# Substitutions in a minibinder against a Bacteroidota glyoxalase

The binder covers a patch of a Bacteroidota glyoxalase that consists mostly of loops. One loop presents a phenylalanine and a leucine, followed by two lysines on either side of an asparagine. A tryptophan on a strand and an isoleucine in a second loop lie nearby, so the surface offers hydrophobic side chains, positive charges and exposed backbone.

Target sequence: MITGLYETHIQVSDLKKSVEFYTQVLGLTLAHYDENRPIAFLWIGEDKKAMLGLWEQAENLQKRHFAFSCDKEFILNSAACFLNDHHLKPYNFLKNKSATPMVFSWMPALAIYFDDRDGNQLELISILEGDGQPELGIITYEEWLKLKR

Starting binder, 69 residues: GFLNMTKEEQKEYLKKEVMKYAYEYKYFLDENGYDSDDVDMDDYLEDVINSDEGVEKLYNFFEEVKKKQ

Predicted structure:
């Protein structure tokens, strides 16, 4: 039966600039580029098991959301600074002033968000160890660590 | 109860409700004329506790959410 998510696509206003962004900033690998259609496909990760498609649209882009699996330590220790250094704005699900990564306690998972140049909502997410605690909703990582399992 | 709390206590109470019922909170924002994708939670809560009607409306919303659980 189904074994995973292989491919999804988003709309972008400038295919060349978006390919540069997703490859140079986010580290994805260009797999296919066709300027005449215009489309691009990018490998996610090193093993050729998942792809992101970029479809160029001139107007009326429909914004999408999806999440990249990411190392927990990068999300905790590096992601906000990395995003700020590339002139991206990190935020959490509640969009509070701290903008720190937050925990979806029912997964459980740690996540932080940012938008690409076209307003597509990107997410960096990492599954956390332990059982989910759905009654807690969304909490800080420090609050998650204080929960003794 | 809630109406007897200080404004700071009401804010902390509602913050916990927002964190616990985050998807319902975003729905509430959308239904009340906000774009939930653009609303900063801290700014919103600070504004709402300074409005007697606003703070009571949000409180009652969460009480209704709890009843449906």
């Amino acid at each position: 039966m189904i074994t995973g998510l292989y491919e999804t696509h988003i709309q972008v206003s400038d295919l060349k600039k978006s390919v540069e962004f997703y490859t140079q900033v986010l580290g994805l690998t260009l797999a296919h580029y066709d300027e005449n259609r215009p489309i691009a496909f990018l490998w996610i990760g090193e093993d050729k098991k998942a792809m992101l498609g970029l479809w160029e649209q001139a107007e009326n882009l429909q914004k999408r959301h999806f999440a990249f699996s990411c190392d927990k330590e990068f999300i905790l220790n590096s992601a906000a600074c990395f995003l700020n250094d590339h002139h991206l704005k990190p935020y959490n699900f509640l969009k509070n002033k701290s903008a720190t990564p937050m925990v979806f306690s029912w997964m459980p998972a740690l996540a932080i968000y940012f938008d690409d140049r076209d307003g597509n909502q990107l997410e960096l997410i990492s599954i956390l160890e332990g059982d989910g605690q759905p009654e807690l909703g969304i909490i800080t990582y420090e609050e998650w660590l204080k929960l003794k399992r | 109860g809630f109406l007897n709390m200080t404004k700071e206590e009401q804010k902390e109470y509602l913050k916990k409700e927002v964190m616990k019922y985050a998807y319902e909170y975003k729905y509430f924002l959308d239904e009340n004329g906000y774009d939930s994708d653009d609303v900063d939670m801290d700014d919103y809560l600070e504004d709402v506790i300074n409005s007697d009607e606003g703070v009571e409306k949000l409180y009652n919303f969460f009480e209704e959410v709890k009843k449906k659980q």

All structures here are computed, and every effect on binding is a judgement drawn from a predicted interface rather than a measurement.

In the starting design, M19 in helix 1 meets target I138, while A22, Y23 and K26 in helix 2 gather around target F93. The stretch from D37 to D43, which runs from a loop into helix 3, follows target residues L94 to K97. Each mutant is made from the best design so far, called the working design, and is compared with it.

Mutant 1. V39F puts an aromatic ring in place of a loop valine that only grazes target L94 and K95. The substitution seems to diminish predicted affinity, so valine stays. The mutant has no reliably placed complex from which to read new contacts. The ring may be too bulky for this part of the loop.

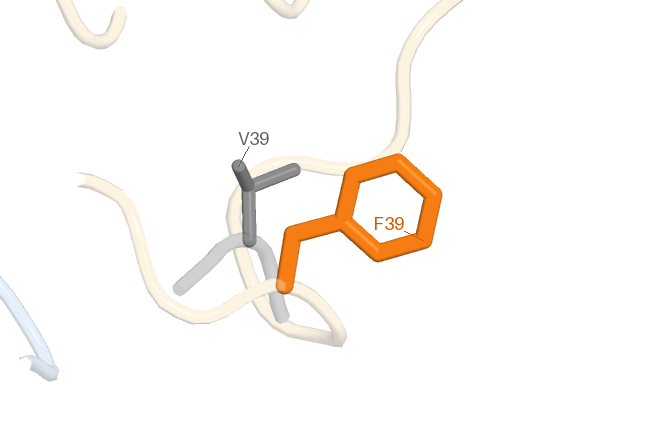
The V39F site, with the old side chain in gray and the new one in orange; target residues, blue in close-ups, are too distant to be drawn here. The close-ups each come from a single predicted structure, whose polar contacts are dashed; the text counts only contacts that most of the models share.

Mutant 2. Y23R replaces the helix 2 tyrosine that rests against target F93 and W106. Modelled with the target, this variant is seemingly a weaker binder, and it is set aside. Its position on the target is uncertain. A flexible, charged arginine is probably a poor substitute for a flat ring beside two aromatic residues.

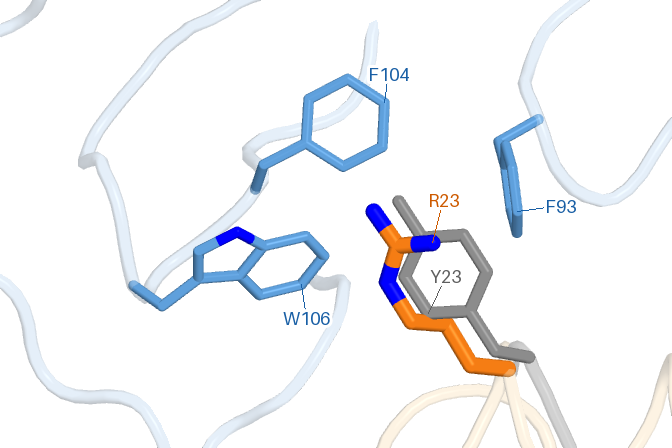
Y23R with target residues F93, F104 and W106.

Mutant 3. V55L lengthens a hydrophobic side chain in helix 4 that has no lasting contact with the target. Predicted binding comes out stronger than for the working design, and V55L is carried forward. The leucine makes no lasting contact either, so its contacts do not explain the gain. One possibility is that it improves the binder's own packing.

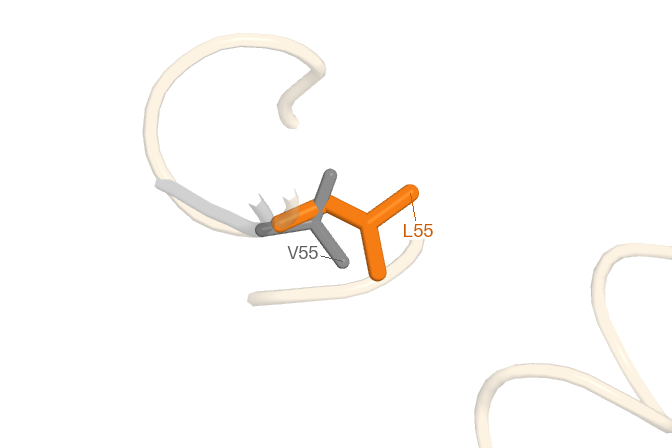
V55L, with no target residue near enough to be drawn.

Mutant 4. K15I/V18A/G54D changes two positions in helix 1 and one in helix 4. Of the old residues, only V18 reaches the target, brushing its L94. The combination is predicted to diminish affinity sharply and is dropped. No dependable binding arrangement emerges. Alanine may leave a cavity, or aspartate may fit poorly where glycine sat, but the three effects cannot be separated.

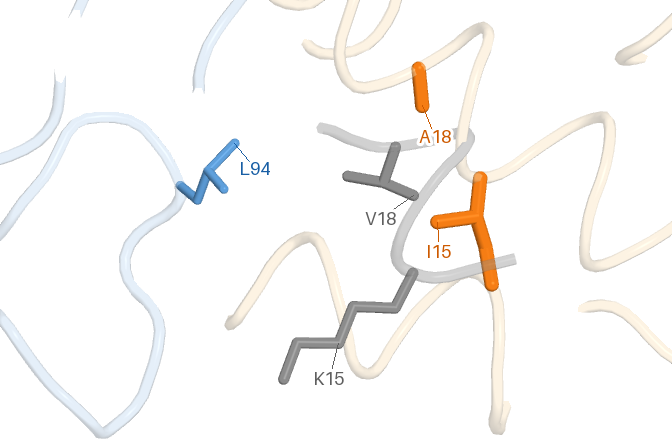
V18A and K15I with target residue L94.

Mutant 5. D37L makes a loop position hydrophobic, replacing an aspartate whose backbone hydrogen-bonds to target K95. The modelled variant appears to be a weaker binder and is not kept. Leucine preserves the backbone bond, which points to the side chain as the cause. A negative charge likely suits the neighbourhood of that lysine better than a hydrocarbon does.

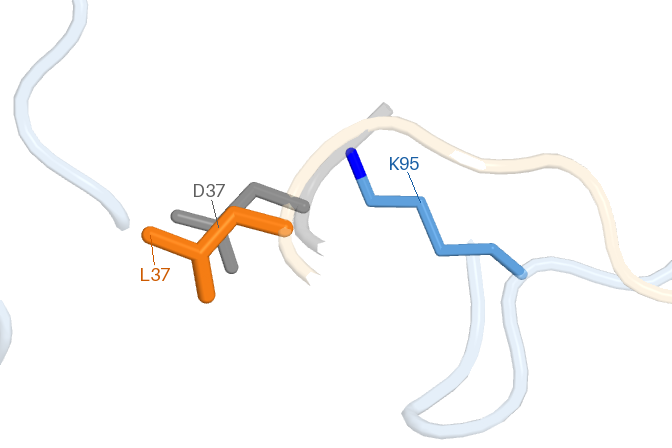
D37L with target residue K95.

Mutant 6. Y23E puts an acid in place of the helix 2 tyrosine, which in the working design leans on target F93. Computed binding comes out far weaker, and tyrosine stays. The mutant cannot be placed on the target with confidence. Since both a positive and a negative replacement fare poorly, the likely problem is the loss of a ring against an aromatic surface.

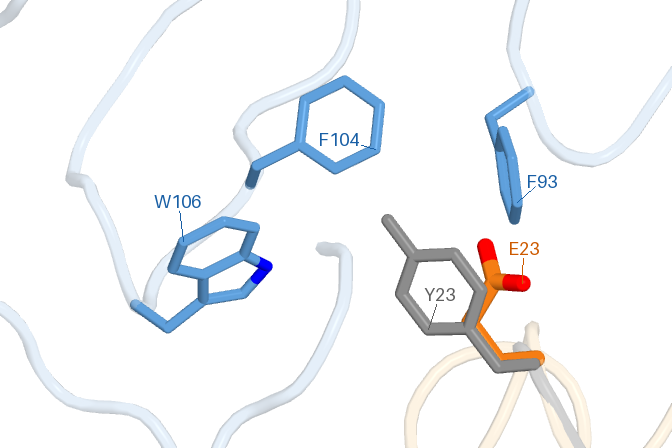
Y23E, laid onto the working design's pose, with target residues F93, F104 and W106.

Mutant 7. Y23F/K26T/V39I alters two helix 2 residues that lie against target F93, with K26 also hydrogen-bonding to its backbone, and the loop valine that skims target L94 and K95. Together they seem to diminish predicted affinity greatly, and none is kept. The new contacts are uncertain. Threonine is probably too short to make the lysine's bond, though the missing tyrosine hydroxyl or the larger loop residue could also matter.

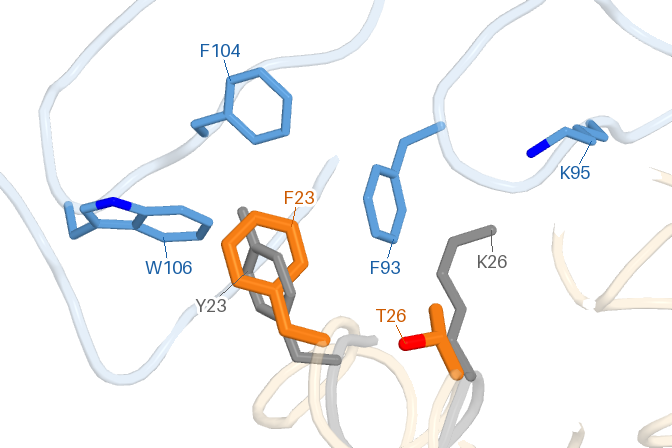
Y23F and K26T with target residues F93, K95, F104 and W106.

Mutant 8. M41D replaces a helix 3 methionine that nestles against target L94 and N96 and shares a backbone hydrogen bond with target K95. In the modelled complex, the variant is seemingly a much weaker binder, so methionine stays. No well-defined binding mode is found. Although target lysines are close, this position appears to need nonpolar packing, which a short, charged aspartate cannot supply.

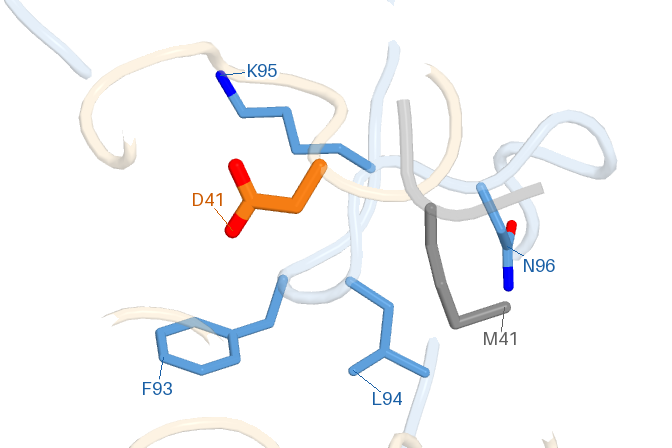
M41D, laid onto the working design's pose, with target residues F93, L94, K95 and N96.

Mutant 9. M19S puts a small polar residue in helix 1, where methionine holds target I138 through a hydrogen bond between their backbones. Predicted binding comes out stronger, and M19S joins V55L in the working design. Serine keeps that bond and adds one from its hydroxyl to the backbone of target I138. The gain plausibly comes from giving the side chain a polar interaction of its own.

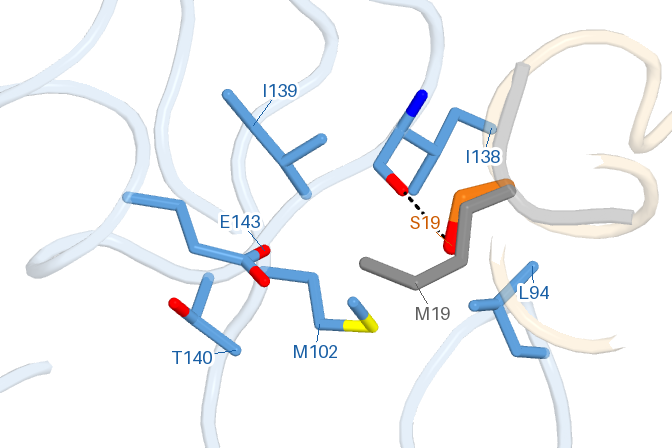
M19S with target residues L94, M102, I138, I139, T140 and E143.

Mutant 10. Q10K/S19N/E46D exchanges the serine bonded to target I138, along with Q10 in helix 1 and E46 in helix 3, neither of which consistently touches the target. The set is predicted to diminish affinity severely and is discarded. The complex is too uncertain to give contacts. Asparagine may have the wrong geometry to replace the serine's bond, but it is not tested alone.

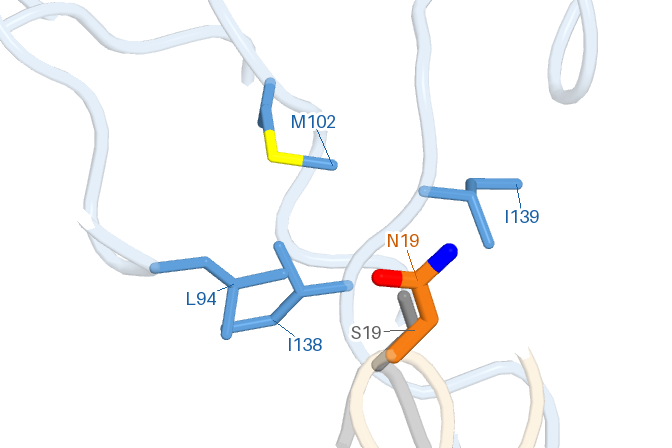
S19N with target residues L94, M102, I138 and I139.

Mutant 11. K20L/K26Q/M41D changes a helix 1 lysine in light contact with target E135, L136 and G137, the lysine bonded to target F93, and the methionine lying on target L94 and N96. As modelled, this variant looks a far weaker binder and is not kept. It has no trustworthy placement. M41D alone causes a large predicted loss in mutant 8 and could account for this one, so little is learned about the lysines.

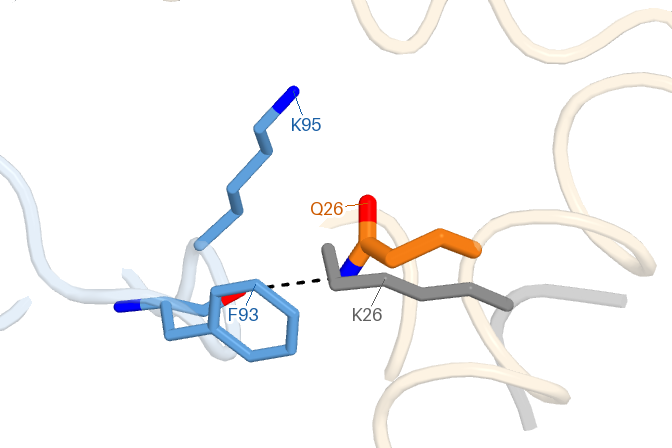
K26Q with target residues F93 and K95.

Mutant 12. K20H/S36D/D37L replaces the lysine that brushes target E135 to G137, a loop serine that just reaches target K95, and the aspartate whose backbone bonds to that same target residue. Computed binding comes out much weaker than for the working design, which stands. New contacts cannot be assigned reliably. D37L, unfavorable alone, probably contributes, and an acid placed one position earlier does not rescue this combination.

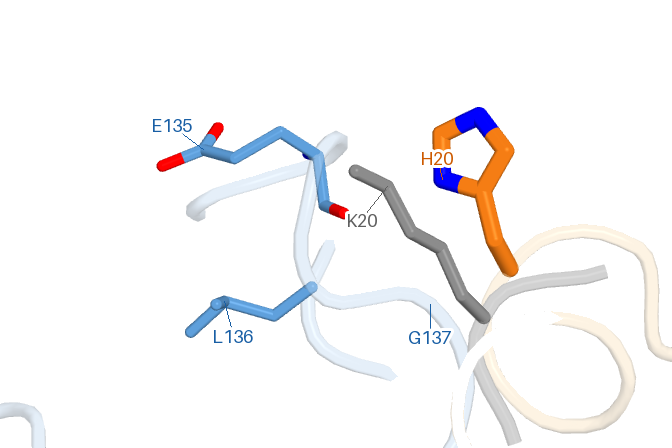
K20H with target residues E135, L136 and G137.

Mutant 13. S19Q puts a longer polar residue in place of the serine that bonds to target I138 through both backbone and hydroxyl. The substitution seems to leave predicted affinity about intact, and the working design keeps serine. Glutamine retains the backbone bond, but its side chain bonds to target E143 instead, and binder D42 stops packing against target N96. These changes may roughly cancel, suggesting that a side-chain hydrogen bond matters more here than small size.

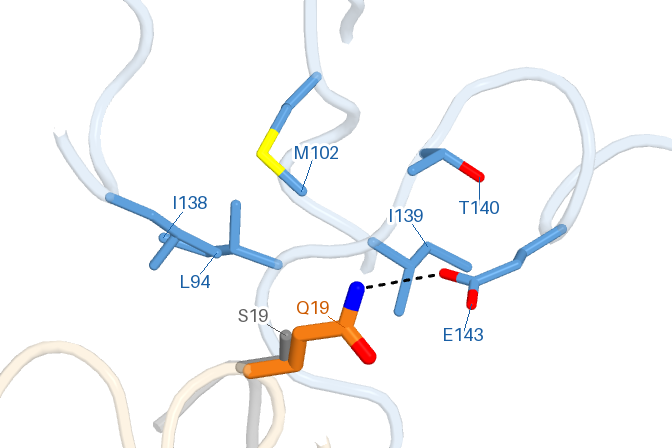
S19Q with target residues L94, M102, I138, I139, T140 and E143.

Mutant 14. K15I/D37E/E46D lengthens the loop acid whose backbone bonds to target K95 and changes residues in helices 1 and 3 that lack steady target contacts. Modelled in complex, the variant is seemingly a stronger binder, and all three substitutions are carried forward. E37 keeps the backbone bond and adds a salt bridge to target K95 and a hydrogen bond to target Q121. Elsewhere, binder Y23 gains a hydrogen bond to target W106, while I15 and D46 remain off the interface. Glutamate's extra reach is a plausible explanation, although no mutant isolates it. K15I and E46D also appear in mutants 4 and 10, respectively, so those losses more likely involve the substitutions that accompany them.

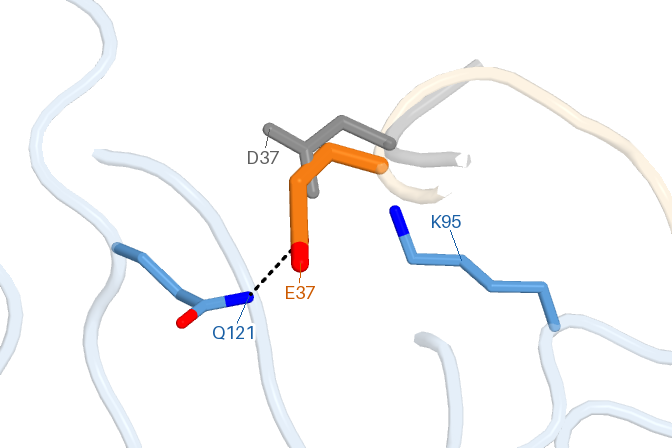
D37E with target residues K95 and Q121.

Mutant 15. D42F replaces a helix 3 aspartate that sits against target K97 and hydrogen-bonds to its backbone. Predicted binding comes out far weaker than for the working design, so aspartate stays. The mutant finds no convincing position on the target. Phenylalanine cannot make that hydrogen bond, and its bulky ring probably suits this charged spot poorly.

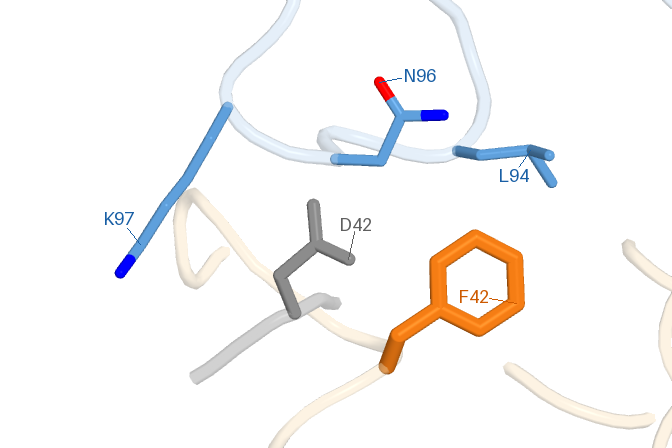
D42F with target residues L94, N96 and K97.

Mutant 16. M41H puts a polar ring in place of the methionine that contacts target L94 and N96 and pairs its backbone with that of target K95. The substitution is predicted to diminish affinity greatly and is not kept. The bound arrangement is again unresolved. Taken with M41D, this suggests that the site favors a flexible, nonpolar side chain able to mould itself to the target loop.

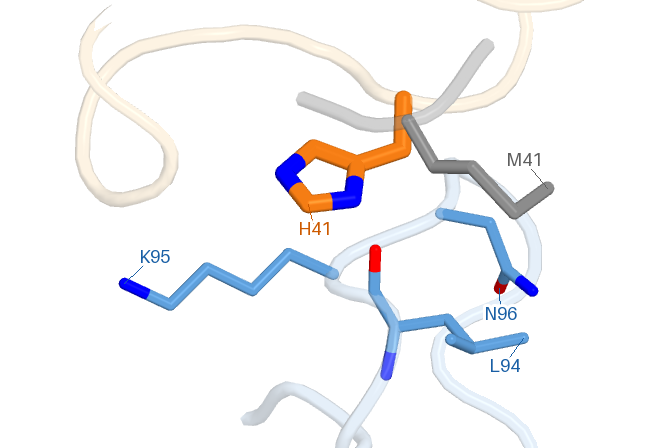
M41H with target residues L94, K95 and N96.

The best design overall is mutant 14, which carries K15I/M19S/D37E/E46D/V55L relative to the start. Its predicted binding is far better than that of the starting design, and its interface is modelled with confidence.

Final binder: GFLNMTKEEQKEYLIKEVSKYAYEYKYFLDENGYDSEDVDMDDYLDDVINSDEGLEKLYNFFEEVKKKQ

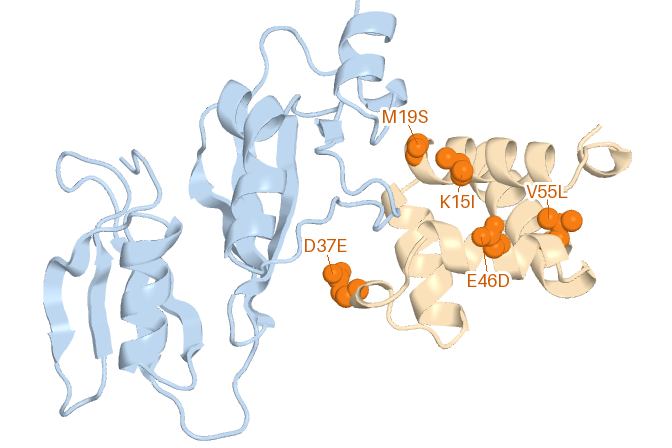
The whole final complex, with the target in pale blue, the binder in pale orange and the side chains of K15I/M19S/D37E/E46D/V55L as orange spheres.

The predictions favor a binder that matches the target loop from F93 to K97 with both packing and charge. A22, an aromatic Y23 and a long K26 surround target F93, with the tyrosine also bonding to target W106 and the lysine to the loop's backbone. A flexible, nonpolar M41 covers target L94 and N96. Acids face the lysines: E37 reaches target K95 and Q121, D40 and D43 form salt bridges with target K97, and D42 bonds to its backbone. Beside target I138, position 19 does best with a polar side chain that can reach a hydrogen-bond partner, as serine and glutamine do. Away from the interface, leucine is favored over valine at position 55.

The predictions argue against a charge at binder position 23, aspartate or histidine at 41, a hydrophobic replacement for the acid at 37 or 42, and a bulky ring at 39. Replacing K26 also calls for caution, though that evidence comes only from mutants with several substitutions.